Student: The target is a fungal peptidylprolyl isomerase from leotiomyceta, with this sequence: MGVTKQLISPGNGTDKPKQGDTITMEYTGTLYDQNAPDNKGKQFDSSVGRGDFQTKIGVGQVIRGWDEGVLSADGGMTLGEKCRLTITGDYAYGSRGFPGLIPPNATLVFDVQLKGINSKMM

The starting design is a 67-residue minibinder: EESIEERIERIAREAFEAHRRGTMSKQDLFLYLNVLRFRARRNGLRLRVRFEDDGKTMILSVSELRQ

This is the structural model for those sequences.
Amino acid sequence: MGVTKQLISPGNGTDKPKQGDTITMEYTGTLYDQNAPDNKGKQFDSSVGRGDFQTKIGVGQVIRGWDEGVLSADGGMTLGEKCRLTITGDYAYGSRGFPGLIPPNATLVFDVQLKGINSKMM
Amino acid sequence: EESIEERIERIAREAFEAHRRGTMSKQDLFLYLNVLRFRARRNGLRLRVRFEDDGKTMILSVSELRQ
Repeated sequence: MGVTKQLISPGNGTDKPKQGDTITMEYTGTLYDQNAPDNKGKQFDSSVGRGDFQTKIGVGQVIRGWDEGVLSADGGMTLGEKCRLTITGDYAYGSRGFPGLIPPNATLVFDVQLKGINSKMM
Repeated sequence: EESIEERIERIAREAFEAHRRGTMSKQDLFLYLNVLRFRARRNGLRLRVRFEDDGKTMILSVSELRQ
């Protein structure tokens, strides 16, 4: 329920983003599929090969599962960390979904890497 | 059929209309707009959004990114 985090690769263990920081993220988002390896079904979006995604974190500019997954889950991410966030629909795009991209109530799986916190880069 | 530019504009306008009707929160509207800005950028486009009349009017444009 909400967001679940699986560590893929540790970060530096010391530099954590705070609410309101601008983070730089690499991500691949897939629809949850219980029958797929790592539960990664159909890919709906990815930043890989197209430039990293920048956003303020902890302020509702991204889905709640990202805000909580980055800032709080398992003590929060540290710079350089790669993890897999499994995000239930109510922490993602809810019953409305996102037209043409995310079905209603979809659980999402994001493989993410925190590549920067403000001006500090991995 | 529908171009990526037309799709971006349509989704943005539909989200704003839902917000005006009270069926989409302001937070969800801004989440949608933020996603659309990112998707525009990935397609070599820039989505600009401005609000007028105390948020009652949304002005948007989609143009090519320079360089």

What is the site like?

Tutor: The target's strands supply Tyr27, Phe44, Asp45, Ser46 and Phe53. One loop carries Gly60 to Ile63, leading into helical Arg64 and Asp67. Another, following helical Ala92 and Tyr93, carries Arg96 to Ile102, and a third holds Arg50. All the structures and binding effects we discuss are predicted by computation, not measured. Each round is compared with the parent, the best design so far.

Student: Round 1 swaps Leu60Met in the binder's second strand. What happens?

Tutor: The predicted effect is neutral, so the parent stays. Both side chains are hydrophobic, and neither the starting design nor this variant can be placed reliably on the target.

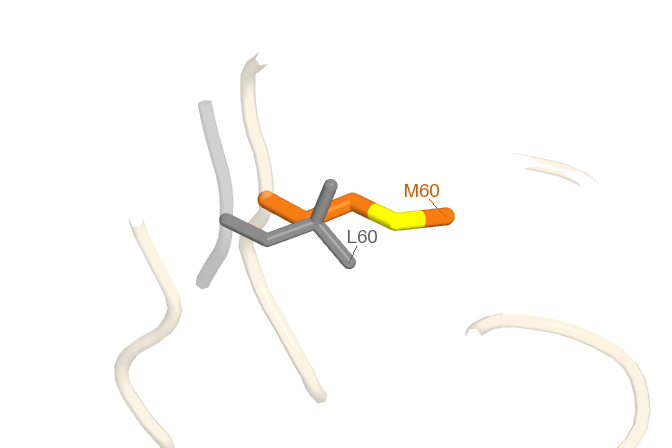
Close-up of Leu60Met, old side chain gray and new orange, with no target residue (blue in close-ups) near enough to draw. Dashes in these pictures mark polar contacts in a single prediction; a bond that most other predictions lack is treated as absent in the text.

Student: And round 2, Arg42Met in the second helix?

Tutor: The predicted effect is negative, and the swap is dropped. It removes a positive charge, but with both placements uncertain, no contact explains the result.

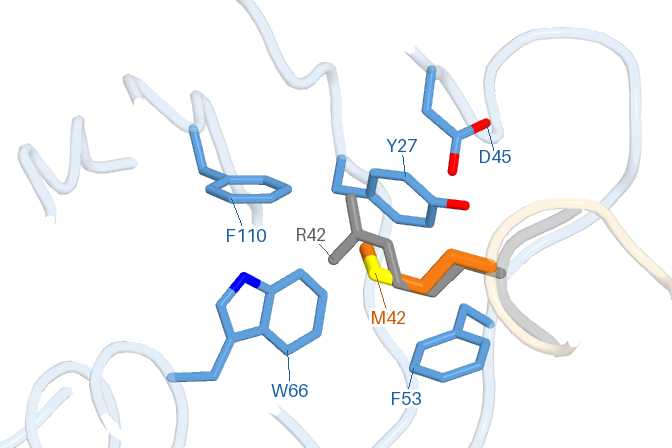
Arg42Met, with the parent overlaid on the variant's pose, beside target Tyr27, Asp45 and Phe53.

Student: Round 3 is Leu31Ser, in the same helix?

Tutor: It has a negative predicted effect, so Leu31 stays. A hydrophobic side chain becomes small and polar, though without a trustworthy complex the cause is unclear.

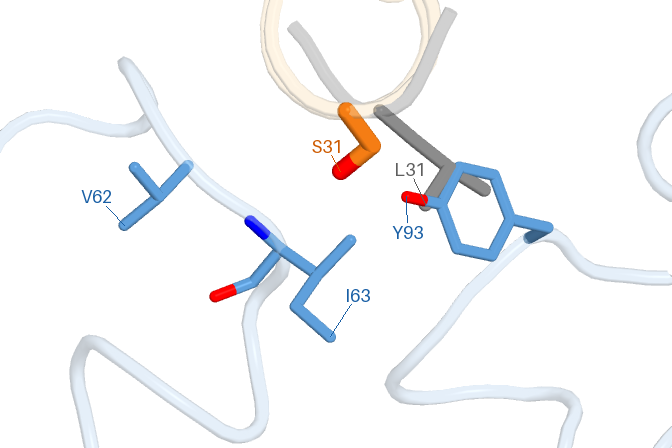
Leu31Ser, with the parent overlaid on the variant's pose, beside target Val62, Ile63 and Tyr93.

Student: What about Val35Leu, a turn further along, in round 4?

Tutor: That is also predicted to be negative and is set aside. Leucine is longer and generally suits helices better, but neither design has a dependable interface to interpret.

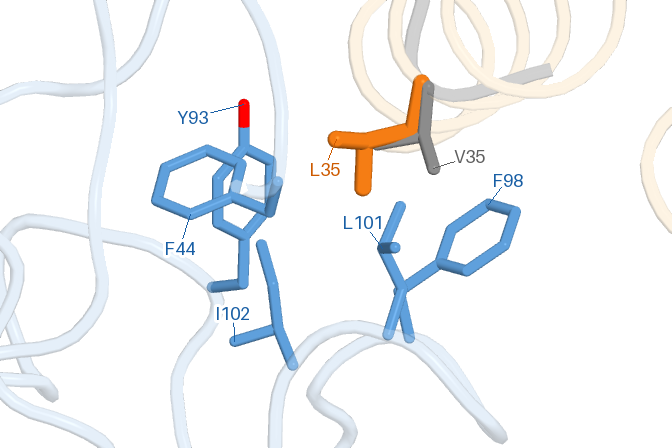
Val35Leu, with the parent overlaid on the variant's pose, beside target Tyr93, Phe98 and Leu101.

Student: Round 5 pairs Arg7Tyr in the first helix with Asn43Ile in the second.

Tutor: The predicted effect is positive, and this becomes the parent. The binder now takes a credible position, with Tyr7 hydrogen bonding to the backbone of target Pro99. Ile43 makes no consistent contact with the target. Tyrosine has the more visible role, but the swaps arrive together, so neither can take the credit.

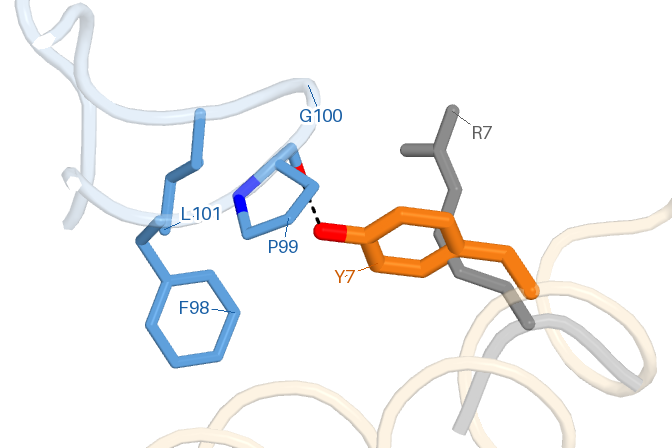
Arg7Tyr near target Phe98, Pro99 and Leu101.

Student: How does Gln27Arg, early in the second helix, fare in round 6?

Tutor: Its predicted effect is positive, and it is kept. Gln27 only grazes target Gly60, whereas Arg27 hydrogen bonds to the backbone of target Val62. Arginine's length and hydrogen bond donors probably help it reach that loop.

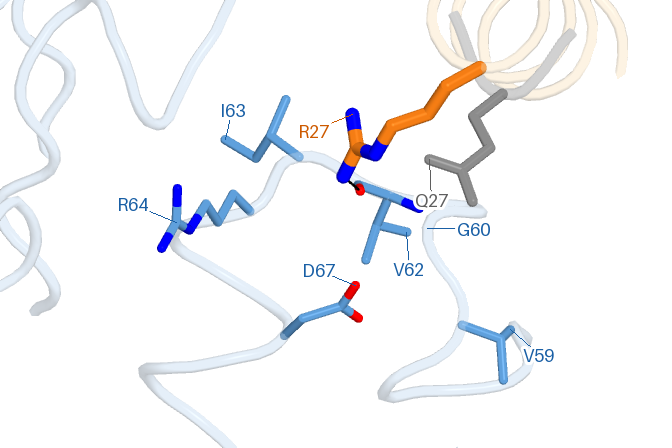
Gln27Arg near target Gly60, Val62, Arg64 and Asp67.

Student: Round 7 makes Thr23Asp in a binder loop.

Tutor: The prediction is essentially unchanged, so Thr23 remains. Either residue hydrogen bonds to target Arg96 through its own backbone, which may be why changing the side chain matters little.

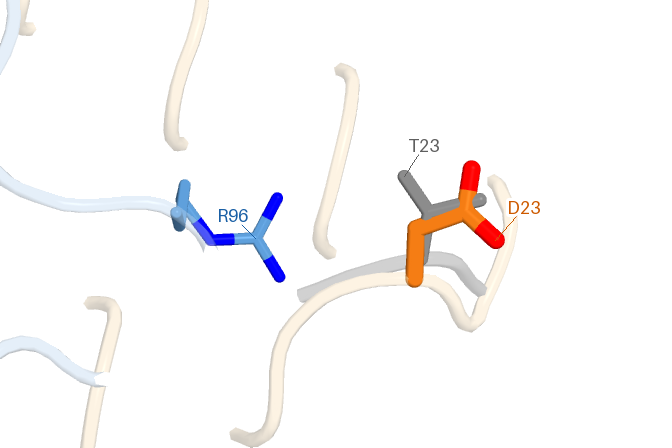
Thr23Asp beside target Arg96.

Student: And Ala18Glu, in the first helix, for round 8?

Tutor: The predicted effect is strongly negative, and the swap is rejected. Ala18 has no stable target contact, yet the variant loses its reliable placement, so contacts don't explain this. A larger, charged residue might disturb the binder's own fold.

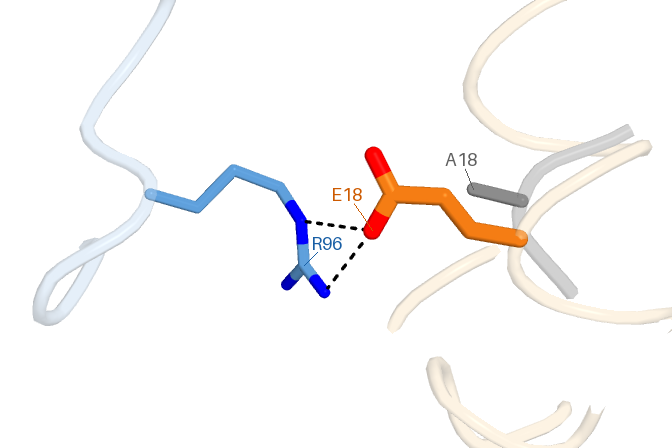
Ala18Glu with target Arg96.

Student: What does Leu31Arg do in round 9?

Tutor: It has a large negative predicted effect, and the parent stands. Leu31 rests against target Val62, Ile63 and Tyr93, while the arginine variant finds no convincing fit. That hydrophobic patch probably cannot accommodate a long, charged side chain.

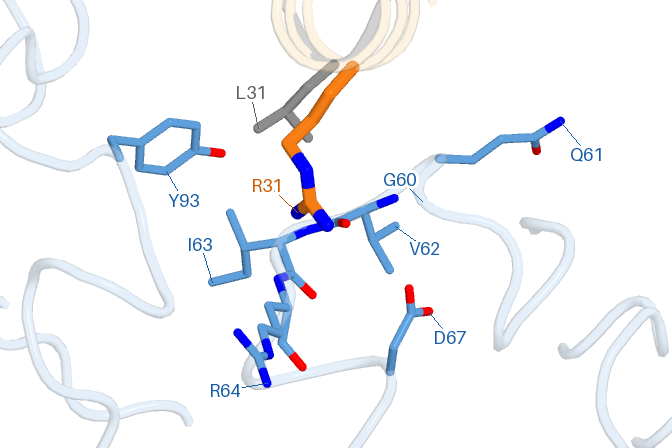
Leu31Arg overlaid on the parent's pose, near target Val62, Ile63 and Tyr93.

Student: Round 10 combines Tyr32Asp and Arg42Tyr in the second helix.

Tutor: Their predicted effect is strongly negative, so neither is kept. In the parent, Tyr32 lies against target Arg96 and Phe98 and hydrogen bonds to the backbone of target Gly97. Arg42 forms a salt bridge with target Asp45, bonds to the backbone of target Ser46, and touches target Arg50 despite their like charges. The variant has no dependable placement. Losing either the ring at 32 or the charge at 42 could be responsible.

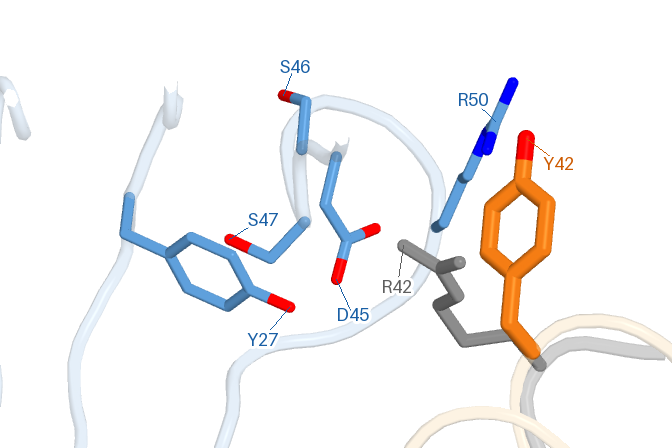
Arg42Tyr overlaid on the parent's pose, near target Asp45, Ser46 and Arg50.

Student: What of Leu36Ile with Arg42Ile, on that helix, in round 11?

Tutor: The effect is again predicted to be strongly negative, and both are dropped. The parent's Leu36 contacts target Phe98, but the variant's position is uncertain. Isoleucine cannot replace the salt bridge of Arg42, and its branching near the backbone may strain the helix at either position.

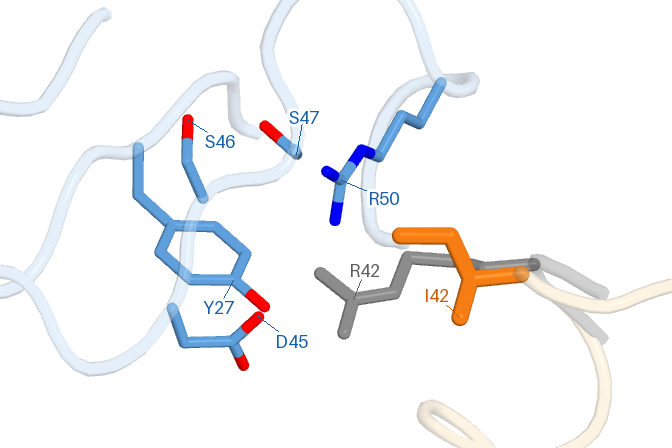
Arg42Ile overlaid on the parent's pose, near target Asp45, Ser46 and Arg50.

Student: Round 12 changes the middle of that helix with Asn34Arg and Phe38Tyr.

Tutor: The predicted effect is neutral, leaving the parent in place. Position 34 trades a hydrogen bond to the backbone of target Gln61 for packing against target Phe53. The ring at 38 moves from target Tyr27 and Phe53 to target Arg50. Binder Tyr32 gains contact with target Tyr93 as binder Val35 loses it. Arg39 loses its salt bridge to target Asp45, and Arg42 its bond to target Ser46. Gains and losses may cancel.

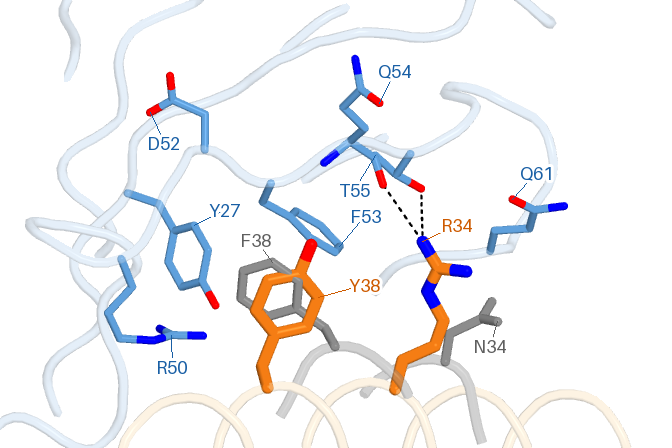
Phe38Tyr and Asn34Arg near target Tyr27, Arg50, Phe53 and Gln61.

Student: And round 13, with Asn34Ser, Val35Tyr and Arg42Thr?

Tutor: A large negative effect is predicted, so all are discarded. The variant cannot be placed with confidence. Val35 sits against target Tyr93 and Phe98, where tyrosine may be too bulky, and the shorter residues at 34 and 42 may miss their polar partners. These causes cannot be separated.

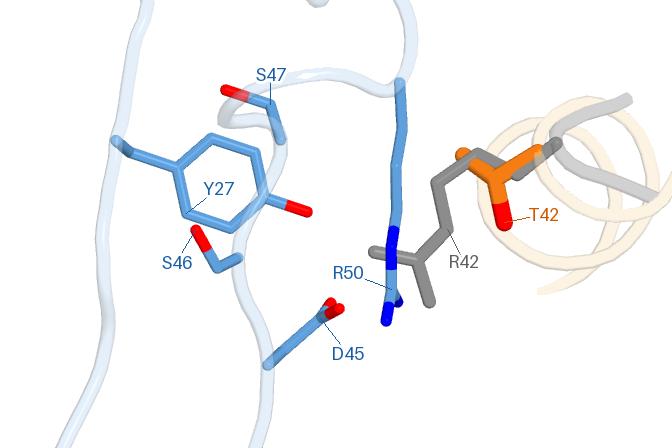
Arg42Thr overlaid on the parent's pose, near target Asp45, Ser46 and Arg50.

Student: Round 14 is Phe38Ser alone.

Tutor: The predicted effect is positive, and Ser38 joins the parent. Packing against target Tyr27 and Phe53 gives way to a hydrogen bond with that tyrosine. Binder Arg39 exchanges its salt bridge with target Asp45 for a bond to the backbone of target Phe44, and Leu31 loses contact with target Tyr93. A small hydroxyl side chain seems to suit this partly polar spot better than a ring.

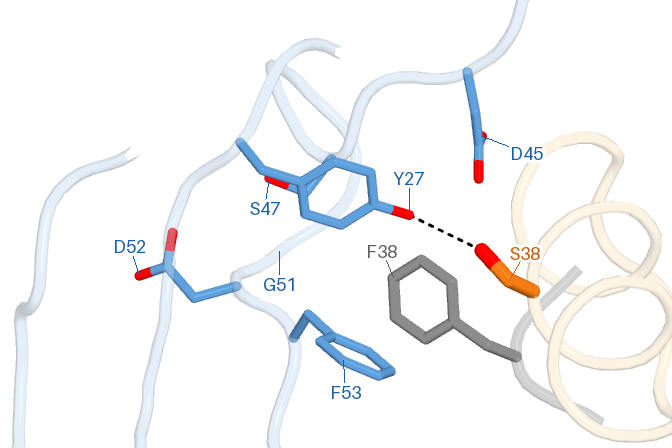
Phe38Ser near target Tyr27, Asp45 and Phe53.

Student: What does Val35Leu do on this parent, in round 15?

Tutor: Here its predicted effect is positive, and it carries forward. Leucine keeps valine's contacts with target Tyr93 and Phe98 and also reaches target Asp45 and Leu101. Given the negative result in round 4, the extra length probably helps only once the helix is suitably seated.

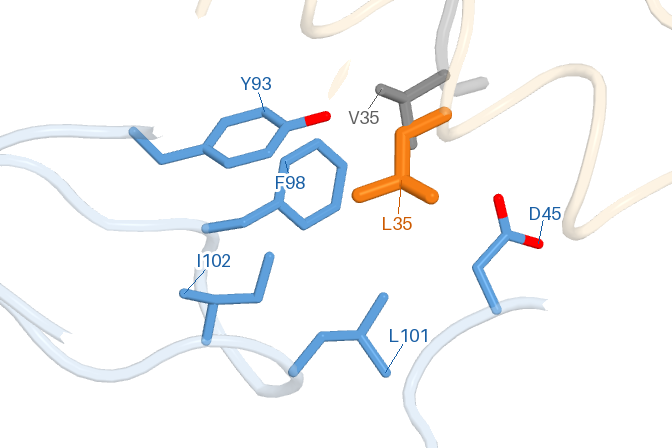
Val35Leu among target Asp45, Tyr93, Phe98 and Leu101.

Student: And Asn34His in round 16?

Tutor: The prediction is negative, so Asn34 stays. Histidine leans on target Phe53 but gives up the hydrogen bond to the backbone of target Gln61, apparently a poor exchange. Arginine makes the same trade in round 12, though its companion swap may mask any cost.

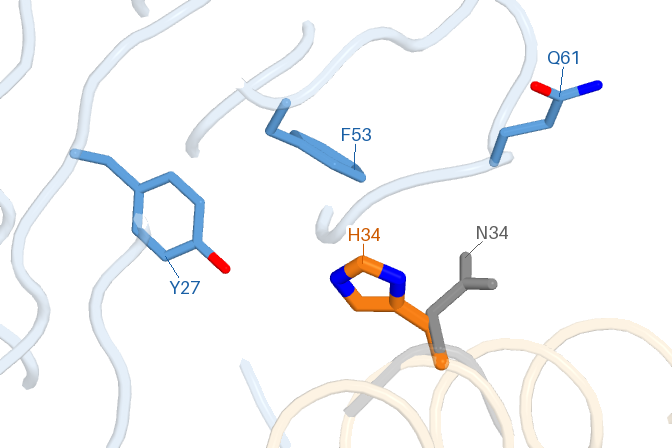
Asn34His near target Tyr27, Phe53 and Gln61.

Student: Round 17 brings Tyr7Arg, Tyr32Leu and Leu35Val.

Tutor: Together they have a strongly negative predicted effect, and none is retained. In the parent, all three positions hold one target loop: Tyr7 bonds to its Pro99 backbone, Tyr32 bonds to its Gly97 backbone and touches its Arg96, Phe98 and Pro99, and Leu35 meets its Phe98 and Leu101. The variant has no reliable placement, plausibly because that hold is disturbed at several points.

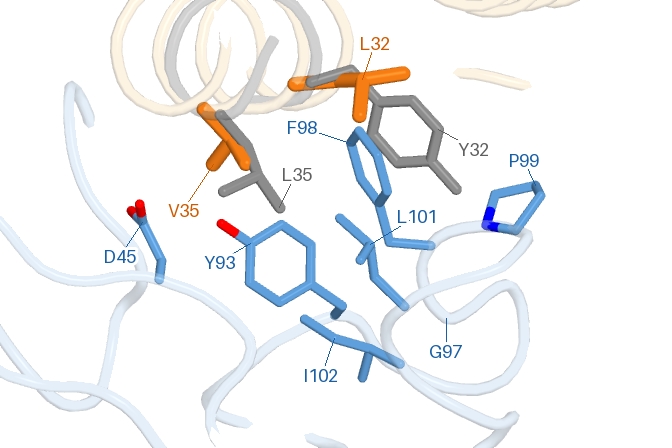
Leu35Val and Tyr32Leu overlaid on the parent's pose, near target Tyr93, Gly97, Phe98 and Leu101.

Student: How about round 18, with Leu31Ser, Arg39Ile and Arg41Asp in the second helix?

Tutor: The predicted effect is positive, and all three are kept. Where Leu31 rests against target Val62 and Ile63, Ser31 hydrogen bonds to the backbone of target Ile63 and touches target Tyr93. Position 39 shifts from target Leu101 to target Phe98, while position 41 only brushes target Arg50 either way. Arg42 loses a bond from its backbone to target Arg50.

Binder Arg27 now lies along target Ile63 and Arg64 and forms a salt bridge with target Asp67, giving up a bond to the backbone of target Gly60. The smaller serine may make room for this. However, Leu31Ser alone is negative in round 3, so the newer parent or the companion swaps could account for the gain.

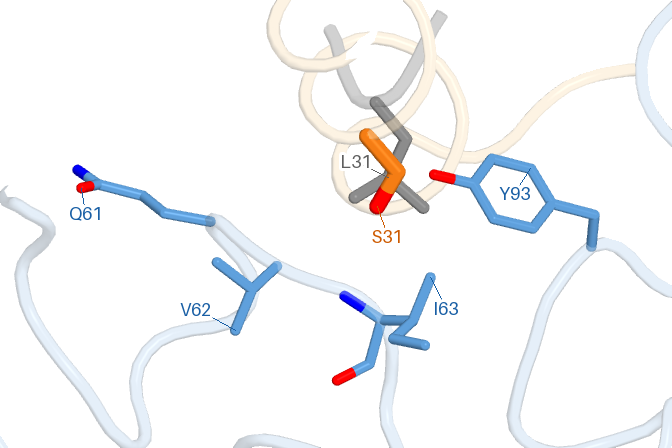
Leu31Ser near target Val62, Ile63 and Tyr93.

Student: Which design is best overall?

Tutor: The one from round 18, with a confidently modelled interface and a strongly positive predicted effect relative to the start. It carries Arg7Tyr, Gln27Arg, Leu31Ser, Val35Leu, Phe38Ser, Arg39Ile, Arg41Asp and Asn43Ile.

Its sequence is: EESIEEYIERIAREAFEAHRRGTMSKRDLFSYLNLLRSIADRIGLRLRVRFEDDGKTMILSVSELRQ

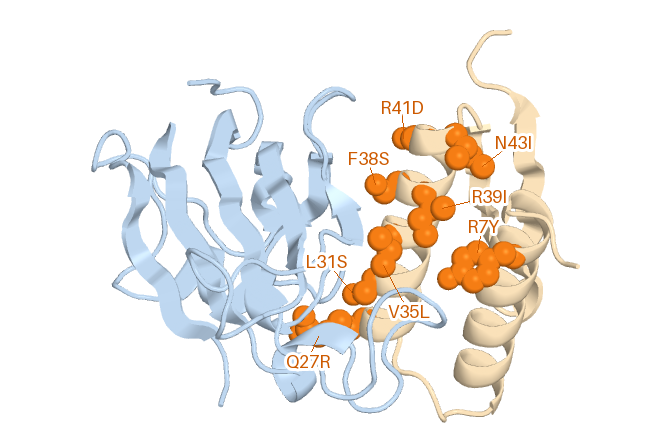
The whole final complex, with the target pale blue, the binder pale orange and side chains that differ from the start as orange spheres.

Student: So what does this target want from a binder?

Tutor: The predictions favor a helix that combines hydrophobic packing with hydrogen bonds to the target's loop backbones. Binder Tyr32, Leu35, Leu36 and Ile39, joined by Ile11 from the first helix, gather around target Phe98, while Tyr7 and Tyr32 bond to the neighboring backbone.

They also favor a long, positive Arg27 reaching target Val62 and Asp67, and compact polar residues further along: Ser31 for target Ile63, Asn34 for target Gln61, and Ser38, which ends up bonding to target Asp45 and Arg50. Binder Asp28 pairs with target Arg96, though no swap tests it.

They disfavor glutamate at binder position 18, arginine at 31 and histidine at 34. Every variant replacing Tyr32 or Arg42 also fares worse, although most carry other swaps and Arg42 is not among the final contacts. Finally, the preferences for Ser31 and Leu35 appear to depend on the surrounding interface, so a swap rejected early can deserve another try on a new parent.